# An antibody interface with a PepSY domain-containing protein

The target is a PepSY domain-containing protein from Sulfurihydrogenibium sp., possibly a single domain of it.

Target sequence: MIAQIFNNMQFKLKNLARSKFYERKIFRMAEEITKRLIANQVNYDFMFSDNAVYIEELDKSGRVVEVVKLDLNTGEYVVMDLEKYLKGGY

The binder is an antibody Fv, starting as: VH: QVQLVQSGAEVKKPGSSVKVSCKASGGSFRRTSVSWVRQAPGQGLEWMGGIIPIFDIANYAQKFQGRVTITADESSAYMELSSLRSEDTAVYYCATALPGPKSRALAYWGQGTLVTVSS VL: DIQMTQSPSTLSASVGDRVTITCRASQNVYTFVAWYQQKPGKAPNLLIYKASTLHTGVPSRFSGSGSGTEFTLTISSLQPDDLATYYCQQGNPPTTFGQGTKVEVK

The site centres on target strands carrying hydrophobic Phe46, Met47 and Phe48 among acidic Asp45, Asp50 and Glu56. Helices contribute the stretch from Tyr22 to Ile38, plus Tyr85 and Leu86, while a loop supplies Arg63.

Binder residues are marked heavy or light, and all others belong to the target. Numbering runs sequentially along each chain. Every structure and outcome here is computed, and none comes from an experiment. Each design modifies the baseline, the best design so far.

## The CDR3 loops and the target's strands

Due to the change of light proline 93 to arginine, the predicted interaction is reinforced. The starting antibody has no reliable placement, whereas this one is positioned with its new CDR3 arginine grazing Asp45. Opposite charges may help, though the contact is marginal. This design becomes the baseline.

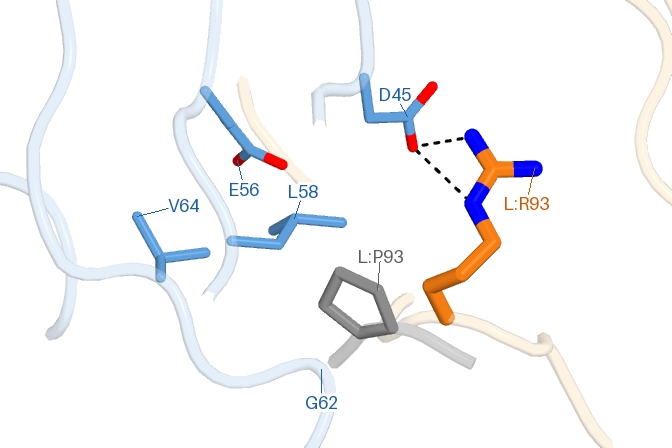
Light proline 93 to arginine, old side chain gray and new orange, with target Asp45, Glu56 and Leu58 in blue. Each close-up shows one of several predicted models, with close polar atoms joined by dashes; the text follows the consensus of the predictions, so the two can differ.

From what the model says, changing heavy proline 99 to glutamate and heavy lysine 102 to asparagine likely enhances binding greatly. In CDR3, heavy Asn102 keeps the lysine's contact with Met47 but not Tyr85. Heavy Glu99 replaces a faint touch on Phe48 and Ser49 with a like charge near Asp50, which hardly explains the gain. Elsewhere, heavy Ile57 meets Thr34, and the backbones of heavy Pro101 and light Asn28 hydrogen-bond to Tyr90 and Arg63 respectively, suggesting a better overall fit. Both changes carry forward, their contributions unseparated.

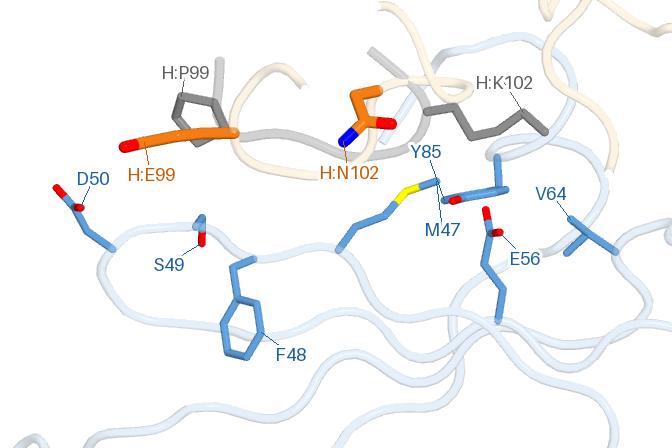
Heavy proline 99 to glutamate and lysine 102 to asparagine, with target Met47, Asp50 and Tyr85.

## The target's hydrophobic surfaces

Following the change of light phenylalanine 32 to tryptophan, predicted binding is reduced. The larger CDR1 ring still lies against Tyr85 and Leu86, adding Met47 and a hydrogen bond to the Leu86 backbone. Although some packing appears elsewhere, light Thr31 loses contacts with Leu86 and Lys87, and light Arg93 loses a hydrogen bond to the Tyr44 backbone. The extra bulk may displace its neighbours. The baseline stands.

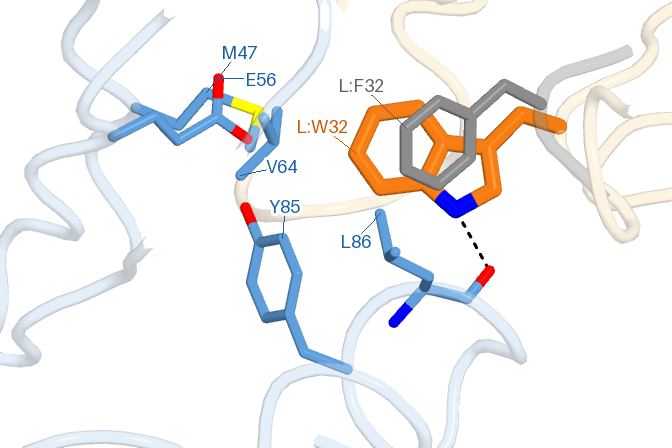
Light phenylalanine 32 to tryptophan, with target Met47, Tyr85 and Leu86.

The design changing heavy phenylalanine 55 to lysine and heavy proline 101 to asparagine, modelled with the target, is seemingly a far weaker binder. It cannot be placed reliably. In the baseline, the phenylalanine rests on Ala30, Phe46 and Phe48, and the proline on Tyr54, Tyr85 and Tyr90. A charge may suit the first patch poorly, or the proline's shape may be missed. Neither change is kept.

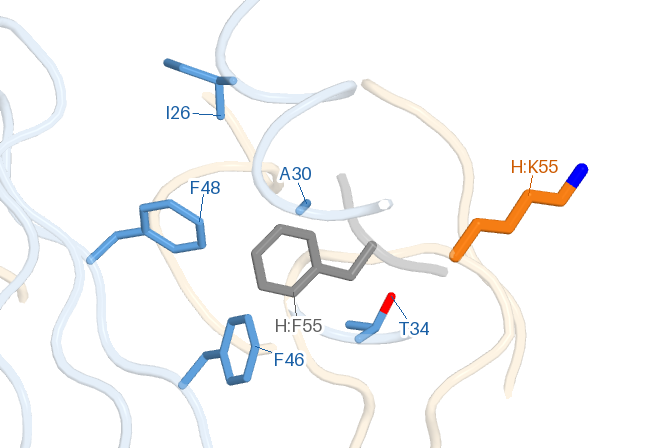
Heavy phenylalanine 55 to lysine, overlaid on the baseline pose, with target Ala30, Phe46 and Phe48.

Basically, changing heavy proline 101 to alanine and light tyrosine 30 to serine pushes predicted binding sharply downward. No dependable complex emerges. Alanine lacks the ring that met the target's tyrosines, and serine is probably too short to replace light Tyr30's hydrogen bond to Arg63 and packing against Leu86. Either loss could be responsible, and both changes are dropped.

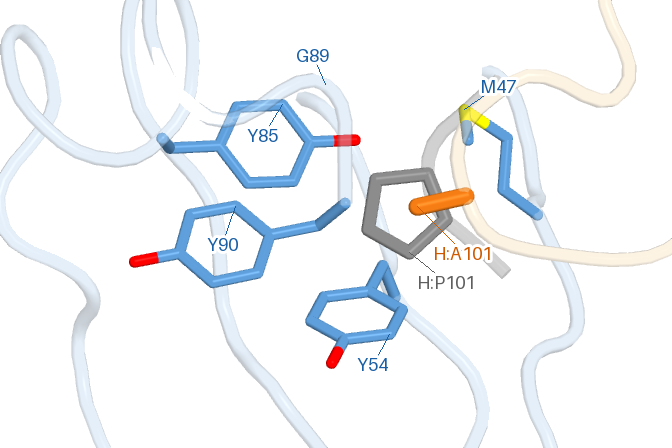
Heavy proline 101 to alanine, with target Tyr54, Tyr85 and Tyr90.

## Heavy CDR1 and CDR2 around Phe48

Due to the change of heavy arginine 31 to glycine, the modelled interaction is severely undermined. Arginine lies along Ile26 and Phe48 and hydrogen-bonds to the Asp50 backbone, while glycine only brushes Phe48. Heavy Arg30 picks up Tyr22, but both chains lose other contacts. Reach appears important here, and the arginine stays.

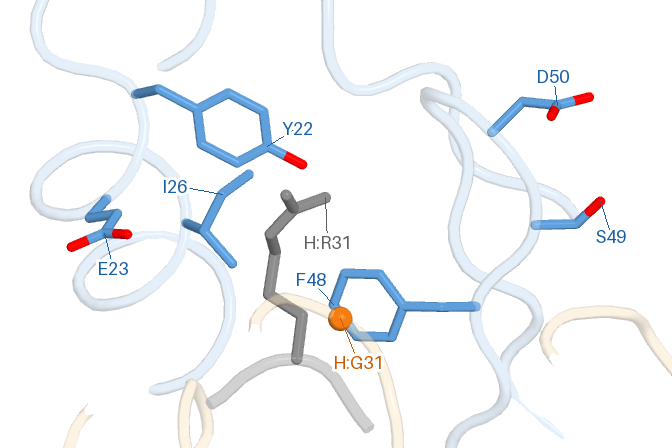
Heavy arginine 31 to glycine, with target Ile26, Phe48 and Asp50.

According to the model, changing heavy isoleucine 52 to valine and heavy phenylalanine 55 to glutamine likely enhances binding. Heavy position 52 shifts from Phe46 to Phe48, and the glutamine retains only Phe46 among the ring's partners. Heavy Arg31 gains a salt bridge with Glu23 and light Tyr30 settles against Arg63, while heavy Ile57 loosens from Thr34 and light Gln27 loses its hydrogen bond to Arg63. Smaller CDR2 side chains may let other loops seat better, and heavy position 55 evidently need not be aromatic. Both changes enter the baseline.

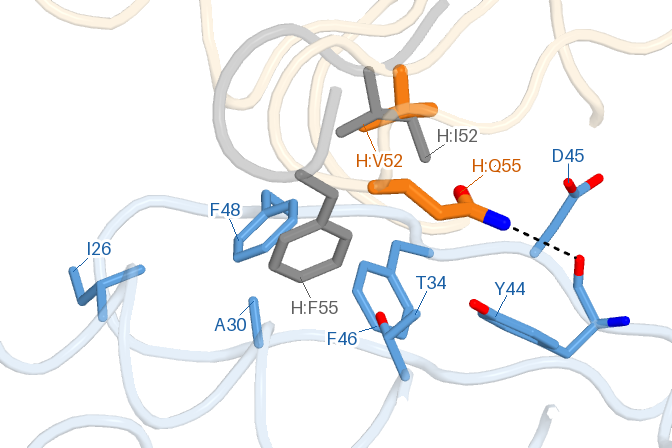
Heavy isoleucine 52 to valine and phenylalanine 55 to glutamine, with target Ala30, Phe46 and Phe48.

## The Tyr85 region and the acidic patch

Following the change of light phenylalanine 32 to tryptophan on this new baseline, predicted binding is greatly reduced. Tryptophan again preserves the packing on Tyr85 and Leu86 and bonds to the Leu86 backbone. Light Thr31 loses its own hydrogen bonds there, and light Tyr30 stops packing against Arg63. The recurrence suggests that tryptophan competes with its neighbour for Leu86. Phenylalanine remains.

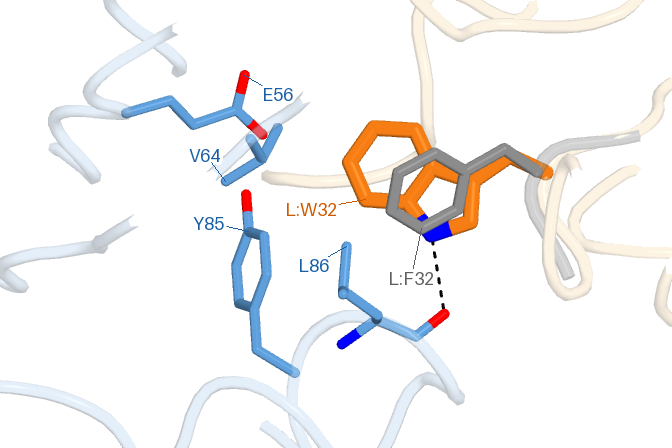
Light phenylalanine 32 to tryptophan, with target Val64, Tyr85 and Leu86.

The design changing heavy glutamate 99 to histidine and heavy arginine 104 to tyrosine is, as modelled, a much weaker binder. Its placement is uncertain. Histidine removes the like charge near Asp50, but neutral tyrosine cannot reproduce the arginine's salt bridges with Asp45 and Glu56. Losing those is a plausible cause, though it is not tested alone. The baseline holds.

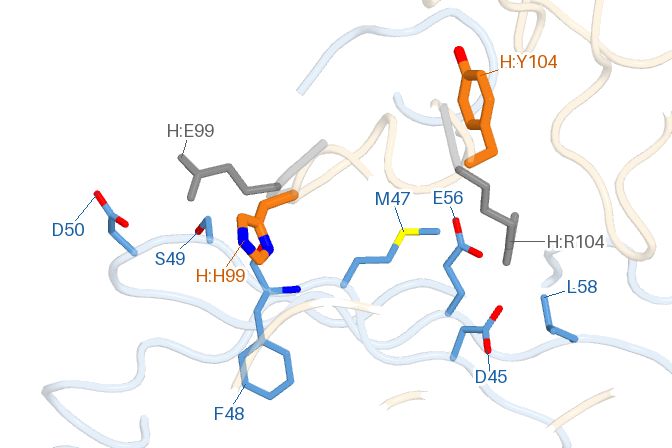
Heavy glutamate 99 to histidine and arginine 104 to tyrosine, overlaid on the baseline pose, with target Asp45, Asp50 and Glu56.

In short, changing heavy arginine 30 to glycine and heavy proline 101 to tyrosine drives expected binding steeply downward. The model finds no convincing arrangement. Glycine removes the side chain resting on Phe27, while tyrosine may be too large for the proline's place against Tyr54 and Tyr85. Neither is retained.

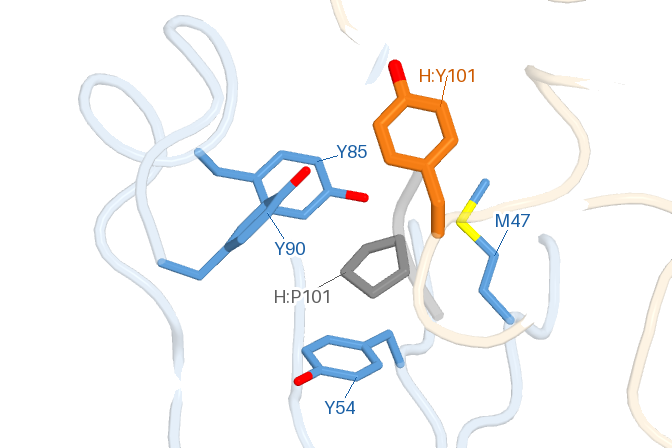
Heavy proline 101 to tyrosine, overlaid on the baseline pose, with target Tyr54, Tyr85 and Tyr90.

Due to the change of light lysine 50 to serine, the predicted interaction is strongly undermined. This CDR2 lysine merely skims Gly88 and Tyr90, and serine makes no lasting contact, so local contacts do not explain so large a drop. The effect may be indirect, since light Tyr30 loses Arg63 and light Thr31 loses its backbone pairing with Leu86. Lysine stays.

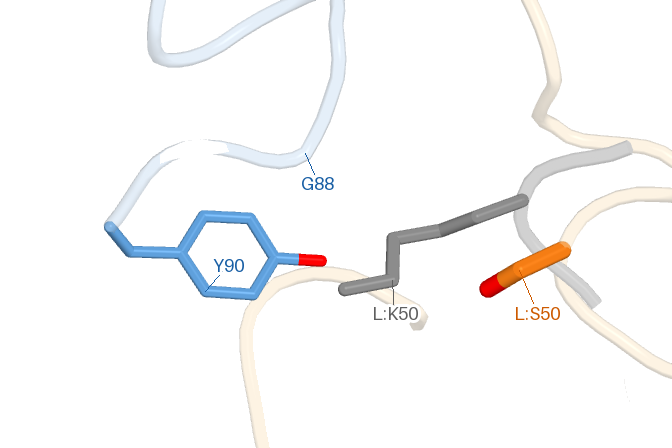
Light lysine 50 to serine, with target Gly88 and Tyr90.

## The Arg63 loop, Asp45 and the helical flank

From what the model says, changing heavy isoleucine 57 to phenylalanine and light tyrosine 30 to valine likely diminishes binding greatly. No trustworthy pose results. The isoleucine only grazes Thr34, Ile38 and Tyr44, where a ring might not fit. Valine cannot supply the tyrosine's hydrogen bond to Arg63 and offers less surface to Leu86. Both are discarded.

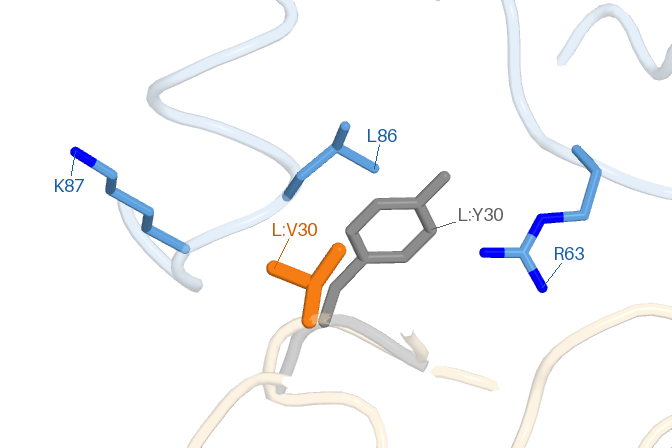
Light tyrosine 30 to valine, overlaid on the baseline pose, with target Arg63, Leu86 and Lys87.

Following the changes of heavy isoleucine 57 to valine and light arginine 93 to leucine, computed binding is reduced. Valine gives up a faint contact with Ile38. Leucine keeps the packing against Asp45 and Leu58 but forfeits the Asp45 salt bridge, and light Thr31's backbone pairing with Leu86 also goes. The missing charge probably matters, although valine may contribute. The baseline is unchanged.

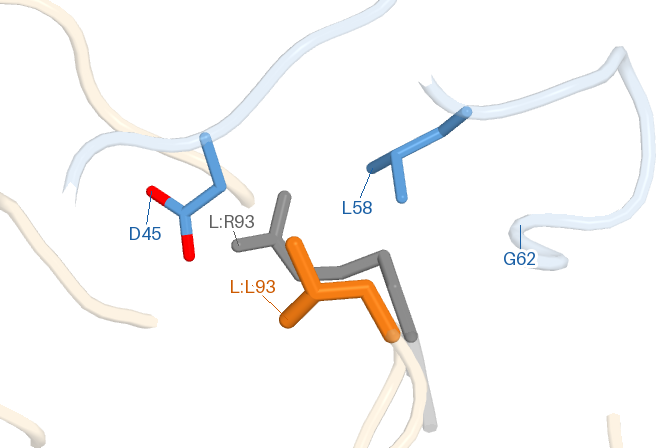
Light arginine 93 to leucine, with target Asp45, Leu58 and Gly62.

The design changing heavy arginine 31 to asparagine, modelled in complex, is seemingly a far weaker binder. Asparagine reaches Phe48 but loses Ile26 and the Glu23 salt bridge, and heavy Arg104 comes away from Met47. Together with the glycine result, this suggests a need for length and positive charge. Arginine is retained.

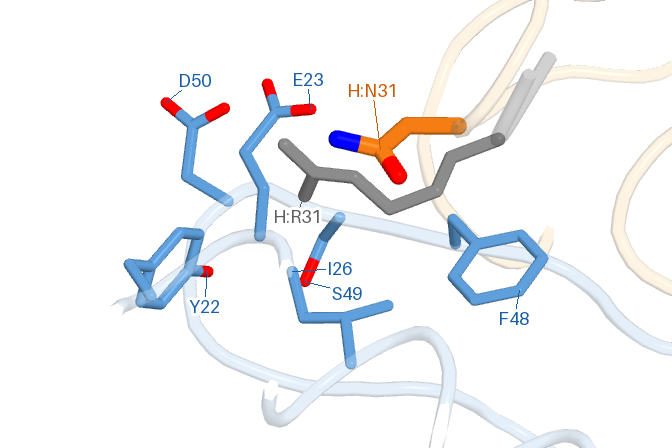
Heavy arginine 31 to asparagine, with target Glu23, Ile26 and Phe48.

Basically, changing heavy serine 33 to isoleucine and light tyrosine 30 to leucine pushes predicted binding far downward. The antibody has no settled position. The serine makes no consistent target contact, so isoleucine might disturb its own loop. Leucine is hydrophobic but lacks the tyrosine's flat ring and its hydroxyl for Arg63. Neither change carries forward.

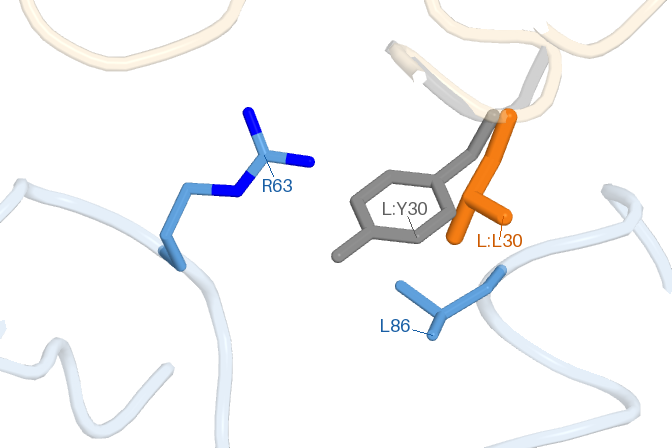
Light tyrosine 30 to leucine, overlaid on the baseline pose, with target Arg63 and Leu86.

## The whole interface

The best design overall combines light Arg93 with heavy Val52, Gln55, Glu99 and Asn102. It has a confidently modelled interface and is predicted to bind far better than the start.

Final sequence: VH: QVQLVQSGAEVKKPGSSVKVSCKASGGSFRRTSVSWVRQAPGQGLEWMGGIVPIQDIANYAQKFQGRVTITADESSAYMELSSLRSEDTAVYYCATALEGPNSRALAYWGQGTLVTVSS VL: DIQMTQSPSTLSASVGDRVTITCRASQNVYTFVAWYQQKPGKAPNLLIYKASTLHTGVPSRFSGSGSGTEFTLTISSLQPDDLATYYCQQGNRPTTFGQGTKVEVK

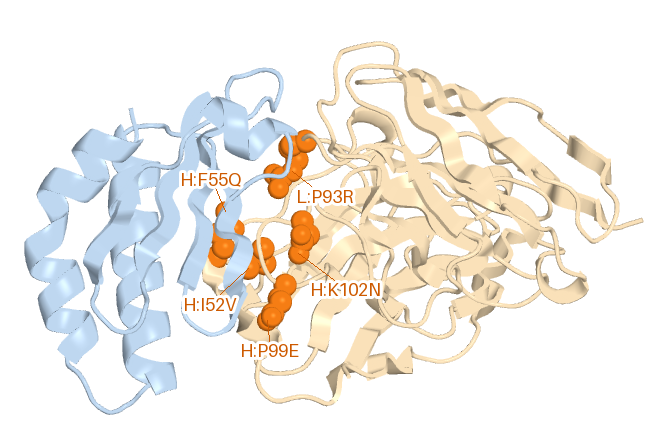
The final complex, target pale blue and binder pale orange, with side chains that differ from the start as orange spheres.

The predictions favor long, positive side chains facing the target's acids: heavy Arg31 at Glu23, heavy Arg104 at Asp45 and Glu56, and light Arg93 at Asp45. Over the hydrophobic patch around Phe46 and Phe48, they favor moderately sized, uncharged residues, here heavy Val52, Ile54 and Gln55. Heavy Gly100 pairs its backbone with Phe48, and compact heavy Pro101 meets Tyr54 and Tyr85. Light Tyr30, Thr31 and Phe32 provide aromatic packing and hydrogen bonds across Arg63, Tyr85 and Leu86.

The predictions disfavor shortening heavy Arg31 or light Lys50, and enlarging light Phe32 to tryptophan. Replacing heavy Pro101, heavy Arg104 or light Tyr30 also looks costly, though that evidence comes only from paired changes.